The target is the DNA/RNA-binding protein Alba-like domain-containing protein of Arcella intermedia, possibly a single domain of it.

Target sequence: MSLFFYVDLATRFLEKGEHTVTLSALGFAITTAVTIAEILKGQDVVKIERIKTSLTTATDQNTQKPKIDIILRKSDNFNTVIEKKKTLAAENKAIREALNAVREKVQERIGKKST

Starting nanobody, numbered sequentially rather than by an antibody scheme: EVQLVESGGGLVQAGGSLRLSCVASGIIVRKSTLAWYRQPPGNERDWVATIPGAFFMYADSVKGRFTVSRDNAKNTLYLQMNSLEPEDTATYYCWDGGRKIWGQGTLVTVSS

Modelled complex:
Amino acid sequence: MSLFFYVDLATRFLEKGEHTVTLSALGFAITTAVTIAEILKGQDVVKIERIKTSLTTATDQNTQKPKIDIILRKSDNFNTVIEKKKTLAAENKAIREALNAVREKVQERIGKKST
Amino acid sequence: EVQLVESGGGLVQAGGSLRLSCVASGIIVRKSTLAWYRQPPGNERDWVATIPGAFFMYADSVKGRFTVSRDNAKNTLYLQMNSLEPEDTATYYCWDGGRKIWGQGTLVTVSS
Repeated sequence: MSLFFYVDLATRFLEKGEHTVTLSALGFAITTAVTIAEILKGQDVVKIERIKTSLTTATDQNTQKPKIDIILRKSDNFNTVIEKKKTLAAENKAIREALNAVREKVQERIGKKST
Repeated sequence: EVQLVESGGGLVQAGGSLRLSCVASGIIVRKSTLAWYRQPPGNERDWVATIPGAFFMYADSVKGRFTVSRDNAKNTLYLQMNSLEPEDTATYYCWDGGRKIWGQGTLVTVSS
């Protein structure tokens, strides 16, 4: 799964009125949580409100694993950044739809379909 | 054929609990990035939680009330919902982000 999926998901949560989004991760997955948080911060979509660390017991075992919770909130420029992203997305969607229409006409002439 | 089948929805009183199940076939849940979504009546589908192994992302509105888990032996993803409120009323969907496949959904109705 692409990190872009999680970046987009966090952005959509904040856009829909959530005050915060929490990234919670155990063990190796901590690198993923940190990376997503830094991508969002670098885009100026979020500020990191709080980072909590702990040791927690794994569900299936009495083995402790490191845990991180990264609490994110909207940046001061959130609305501006989101509006720019929406404008680009709408333009790219229109281009893809035009290209897909051309591709479908070409495929009908050849008699082959994309799967 | 890849399929996701949700179950466990129903009518529940406010303050109650439900556990939803998503049984997968044609994919391995442990190796997949699956998510729970919900669609309130008359609204768009909205993300609830994701479980890609040991990583979770959740919104403040469900924090502490919903827990995602899996049973690898049964190839099943679960959503445990506690302290349910009327605003949790929705059709709940299991989704495979890698294959972009939705289940059919299971309806949860929370009455006051």

All structures and binding effects described here are computed predictions, not measurements.

## Design 1: T33→D

The binder's T33, in CDR1, rests against the target's M1. The swap T33→D is predicted to be neutral, and the starting design remains the incumbent. The variant has no reliable pose, so what the aspartate touches is unknown.

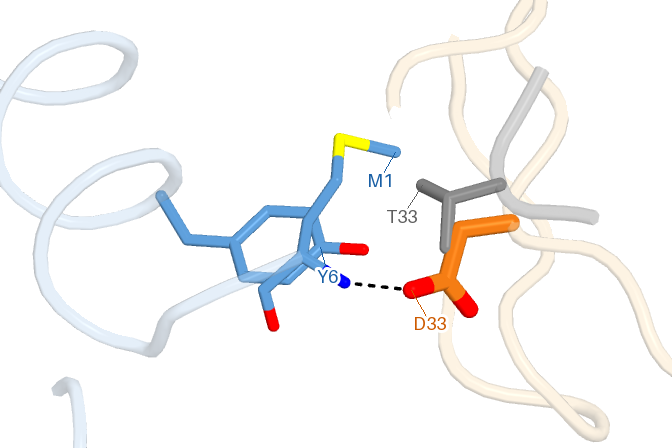
T33→D near target M1 and Y6, with the old side chain gray, the new one orange and target residues blue. Each close-up shows one of several predicted models, with close polar atoms joined by dashes; the discussion ignores those that don't recur across predictions.

## Design 2: F55→S

F55, in the binder's CDR2, packs against target L23 on a strand and Y6, A33 and I36 on helices. With F55→S, predicted binding is weaker. No dependable pose emerges, but a small, polar serine probably leaves this hydrophobic pocket unfilled.

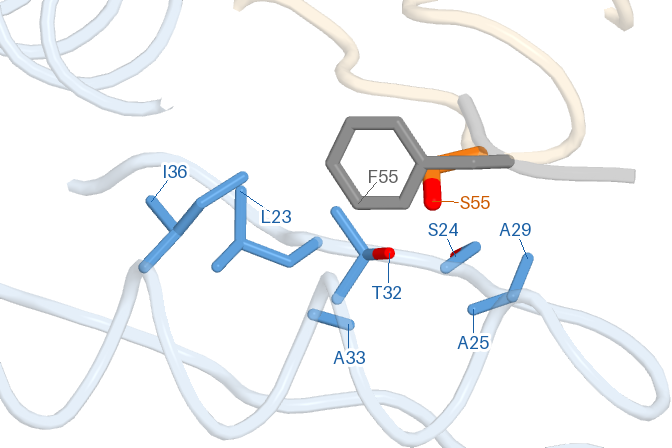
F55→S among target L23, A29, T32, A33 and I36.

## Design 3: F56→L

The binder's F56 lies against target S24, and their backbones share a hydrogen bond. F56→L comes out behind in the prediction. Its placement is uncertain, and since leucine can make the same backbone bond, the contacts do not explain the loss.

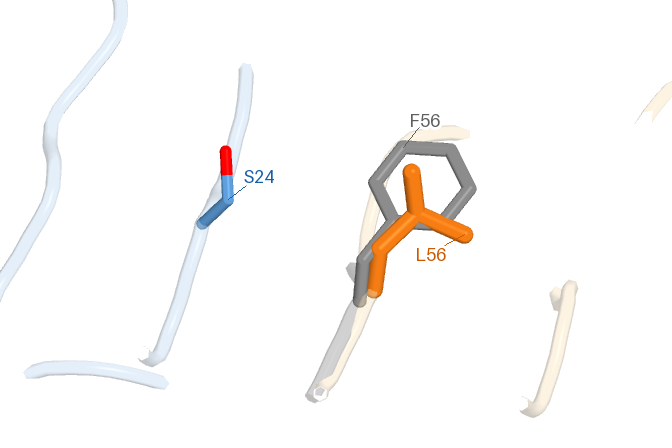
F56→L beside target S24.

## Design 4: F55→Y and A59→R

F55→Y adds a hydroxyl to the binder's pocket residue, while A59→R replaces an alanine touching target F13 and E18. The pair is predicted to be deleterious. The model settles on no clear pose, and either swap could be responsible.

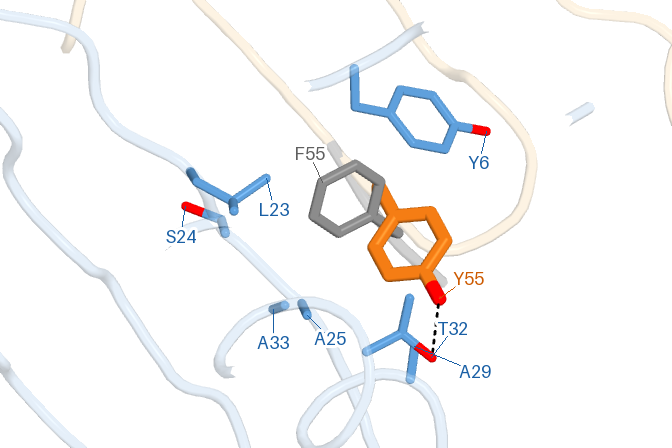
F55→Y with target Y6, L23, T32 and A33.

## Design 5: Y58→F

The binder's Y58 packs against target T22 and pairs with it through the backbone. When Y58→F removes the hydroxyl, the modelled interface deteriorates. The hydroxyl may suit this polar face of the strand, although it has no identified partner and the variant cannot be placed reliably.

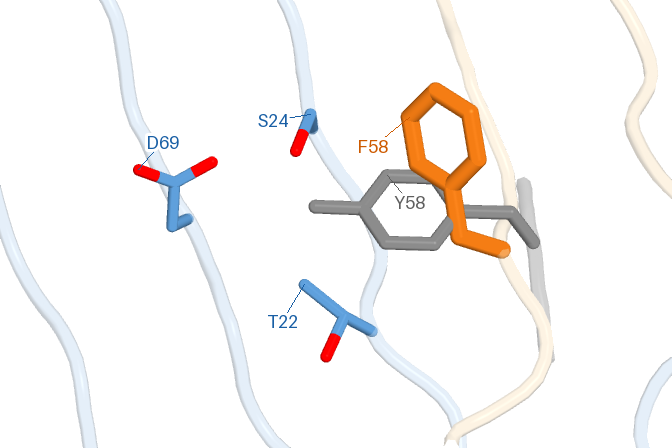
Y58→F near target T22, S24 and D69.

## Design 6: F55→H and M57→Y

F55→H puts a polar ring in the pocket, and M57→Y replaces a binder methionine nestled among target Y6, L9, A10, V21 and L23. Predicted binding is weaker, with no trustworthy pose. Both swaps bring polar groups to greasy surfaces, a plausible cost, but their effects cannot be separated.

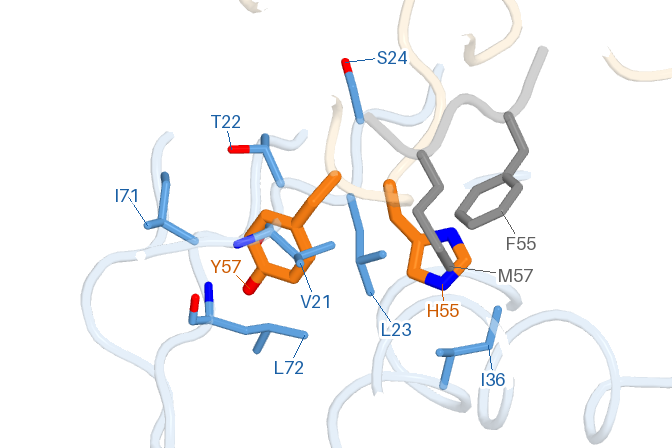
F55→H and M57→Y laid onto the earlier design's pose, near target V21, L23 and I36.

## Design 7: M57→R

M57→R replaces the same methionine, which bridges a target helix and strand. The swap is predicted to be deleterious. Although the pose is unresolved, the likely difficulty is burying a charge among largely nonpolar side chains.

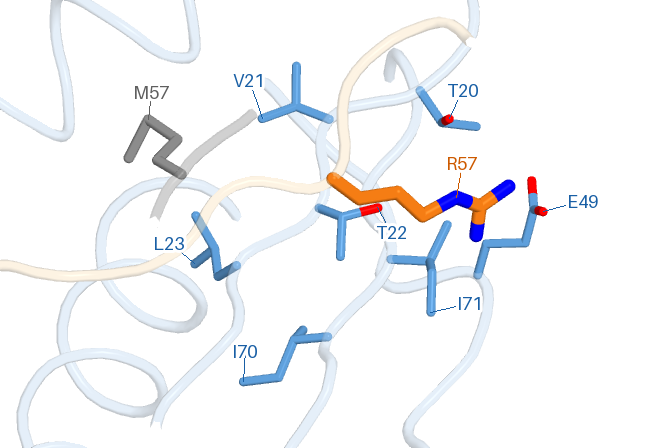
M57→R laid onto the earlier design's pose, near target V21, T22 and L23.

## Design 8: Y58→K

Y58→K exchanges the binder's ring against target T22 for a flexible, charged chain. This design comes out behind in the prediction and lacks a convincing pose. As phenylalanine also falls short, the site may favor tyrosine's ring and hydroxyl together.

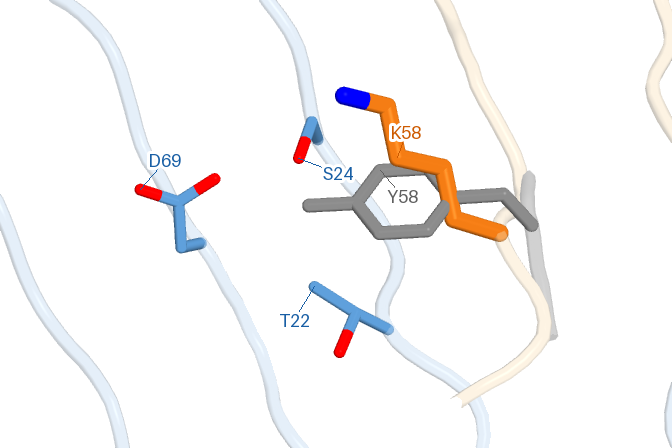
Y58→K near target T22, S24 and D69.

## Design 9: F55→Y

Here F55→Y is made alone, at the binder position facing target Y6, L23, A33 and I36. The modelled interface deteriorates, so tyrosine carries a penalty even without A59→R. No firm pose is found, but the pocket may have neither room nor a partner for the hydroxyl.

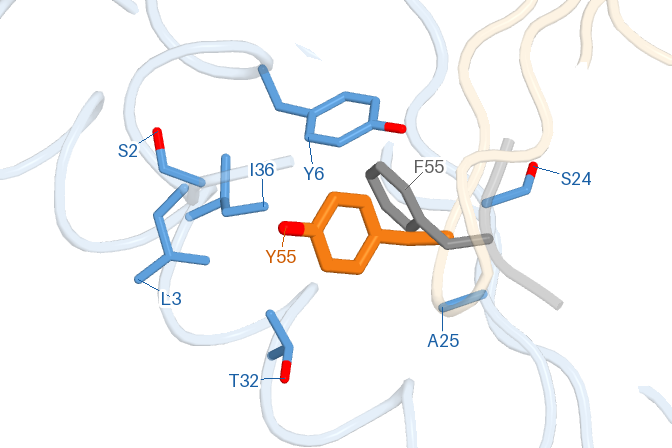
F55→Y among target L3, Y6, T32 and I36.

## Design 10: F55→I

F55→I replaces the binder's aromatic ring in that pocket with a branched aliphatic group. Predicted binding is far stronger, and this design becomes the incumbent.

I55 keeps target Y6, L23, A33 and I36 and adds A29 and T32. Elsewhere, binder W47 gains target E18 and V21 while leaving L9, and binder P52 meets target F5. The binder's T33 loses target M1, and its D46 loses a salt bridge to target K16. A compact hydrophobic side chain probably fits better than the ring, letting the whole binder reseat.

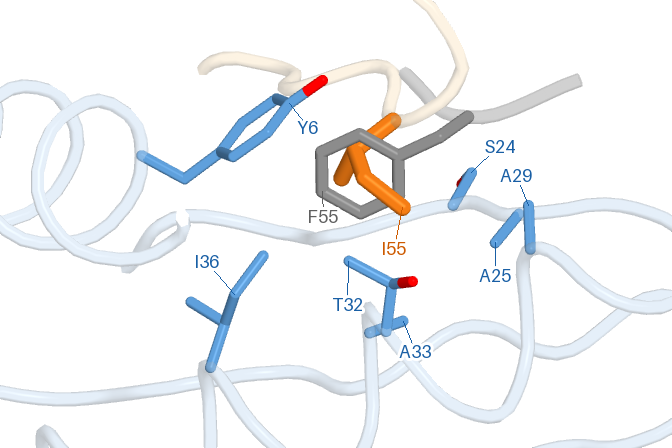
F55→I among target Y6, A29, T32, A33 and I36.

## Design 11: I55→R

I55→R alters the binder residue now lodged between the target's helices and strand. The design comes out far behind in the prediction, with no credible pose. Arginine is probably too long and too polar for the pocket.

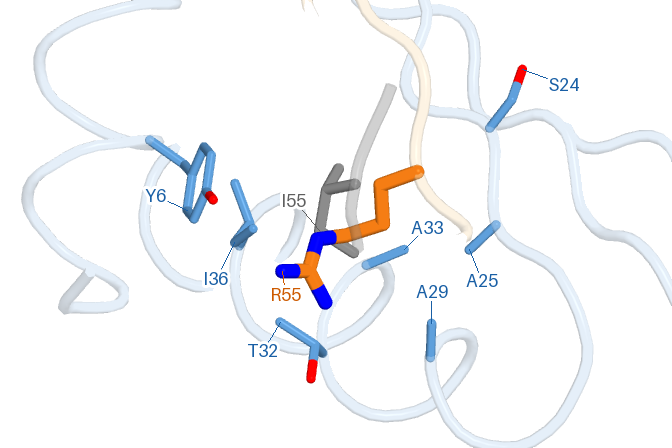
I55→R with target Y6, A29, T32, A33 and I36.

## Design 12: I55→V and G97→D

I55→V trims one carbon from the binder's pocket residue, and G97→D changes a CDR3 glycine with no steady target contact. Together they are predicted to be beneficial, and both pass into the new incumbent.

V55 retains target Y6, L23, T32, A33 and I36 but releases A29, and binder P52 loses a backbone hydrogen bond to target Y6. D97 finds no consistent partner. Valine evidently fits, but the contacts do not explain the gain, and neither swap can take sole credit.

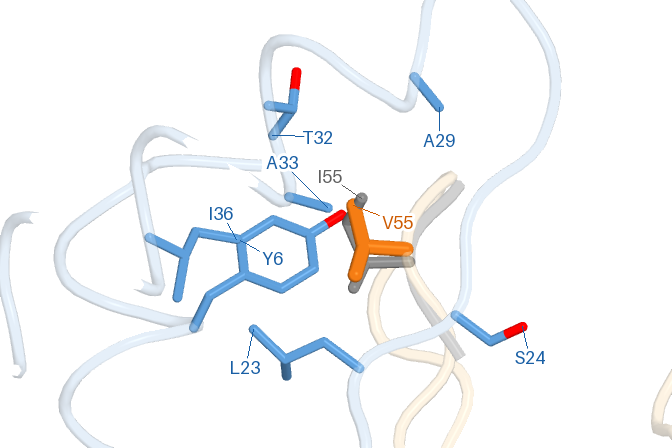
I55→V among target Y6, L23, T32, A33 and I36.

## Design 13: F56→M

In the incumbent, the binder's F56 holds target S24 only through the backbone. With F56→M the modelled interface improves, and the methionine is carried forward.

M56 keeps that bond and packs against S24. Binder V55 gains a backbone hydrogen bond to target Y6, while binder D60 touches target H19 and pairs with the T20 backbone. An unbranched side chain may let the strands lie together more easily than phenylalanine or leucine does.

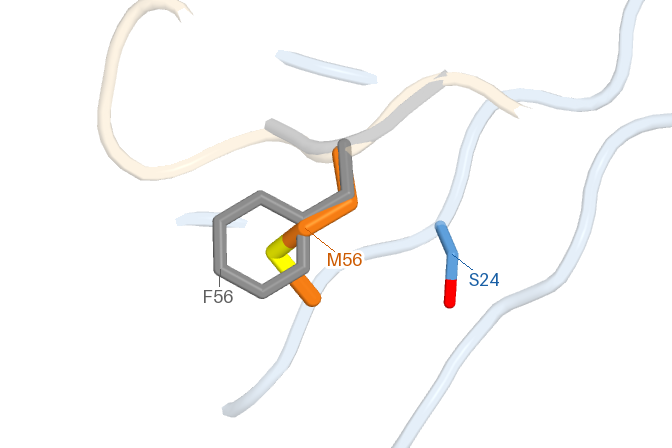
F56→M beside target S24.

## Design 14: P52→A and A59→P

P52→A removes a binder proline packed against target F5 and Y6, and A59→P replaces an alanine that now only grazes target E18 and T20. The combination is predicted to be neutral, and the incumbent stays.

A52 touches target M1 and Y6, with a backbone hydrogen bond to Y6, while P59 remains peripheral. Binder G53 and V55 lose their bonds to Y6, and V55 leaves target L23, but binder M57 gains target V21. Binder D97 forms a salt bridge with target R12, which also comes near the like charge of binder K100. These gains and losses may cancel.

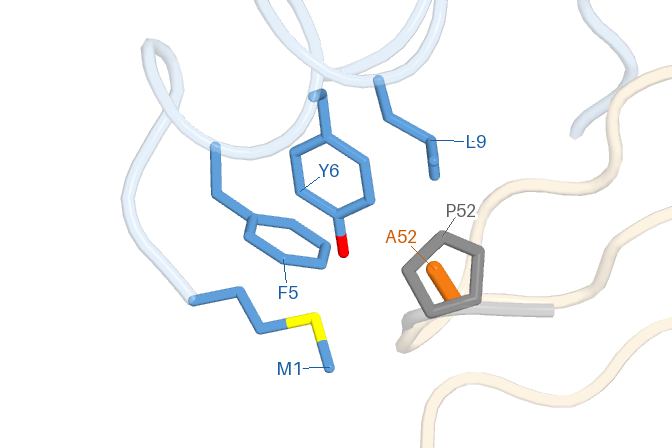
P52→A near target M1, F5, Y6 and L9.

## Design 15: M56→A

M56→A shortens the binder side chain lying against target S24. Predicted binding is essentially unchanged, so methionine is retained. A56 keeps the backbone bond but loses the packing, and binder D60 loses its backbone pairing with target T20. Those lost contacts therefore seem dispensable, and methionine's earlier advantage may come mainly from removing the ring.

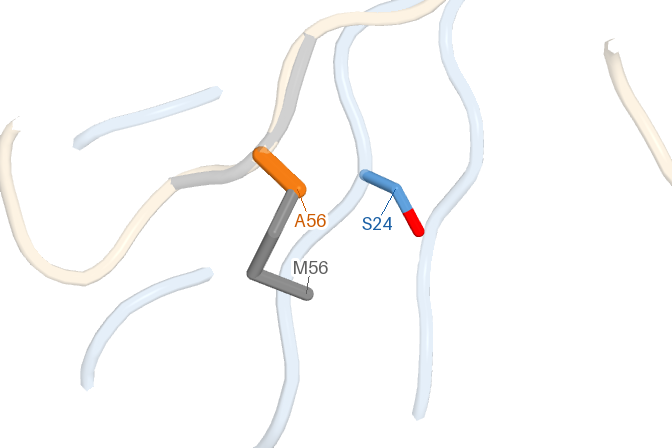
M56→A beside target S24.

## Design 16: A54→L

The binder's A54 only brushes target Y6, S24, A25 and A29. A54→L comes out level in the prediction and is not adopted. L54 makes a backbone hydrogen bond to target Y6, and binder T50 reaches target L9. The larger side chain finds no packing of its own, which may be why it adds little.

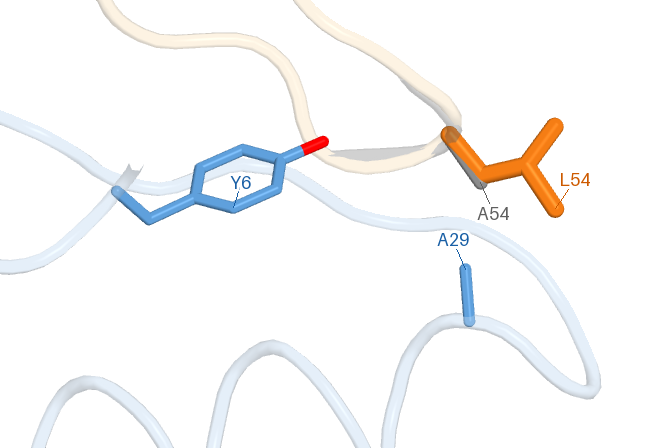
A54→L near target Y6 and A29.

## What the target wants

The best design is design 13, which carries F55→V, F56→M and G97→D and comes out far ahead of the start in the prediction.

Final sequence: EVQLVESGGGLVQAGGSLRLSCVASGIIVRKSTLAWYRQPPGNERDWVATIPGAVMMYADSVKGRFTVSRDNAKNTLYLQMNSLEPEDTATYYCWDDGRKIWGQGTLVTVSS

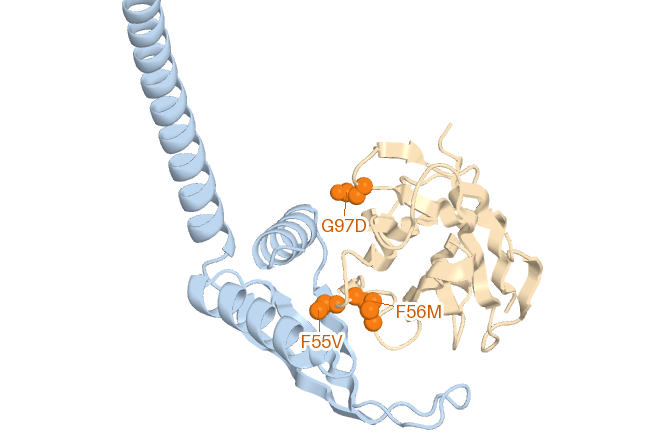
The final complex, with the target pale blue, the binder pale orange and side chains that differ from the start as orange spheres.

The predictions favor a binder whose CDR2 runs along the target's strand, with positions 56, 58 and 60 pairing through the backbone with target S24, T22 and T20. Binder position 55 should place a compact, branched hydrophobe, isoleucine or valine, among target Y6, L23, T32, A33 and I36. Phenylalanine does less well there, and serine, tyrosine and arginine are best avoided.

The models also favor keeping binder M57, rather than arginine, against target Y6, L9, A10 and L23, and binder Y58 rather than phenylalanine or lysine. Position 56 accepts methionine or alanine, whereas phenylalanine and leucine fare worse in the backgrounds tested.

Around this core, binder W47 covers target F13, E18 and V21, binder T33 and P52 meet target F5, and binder K63 reaches target T20 and I71. The swaps tried at binder positions 33 and 54, and jointly at 52 and 59, leave predicted binding about the same, and the value of D97 alone is unresolved.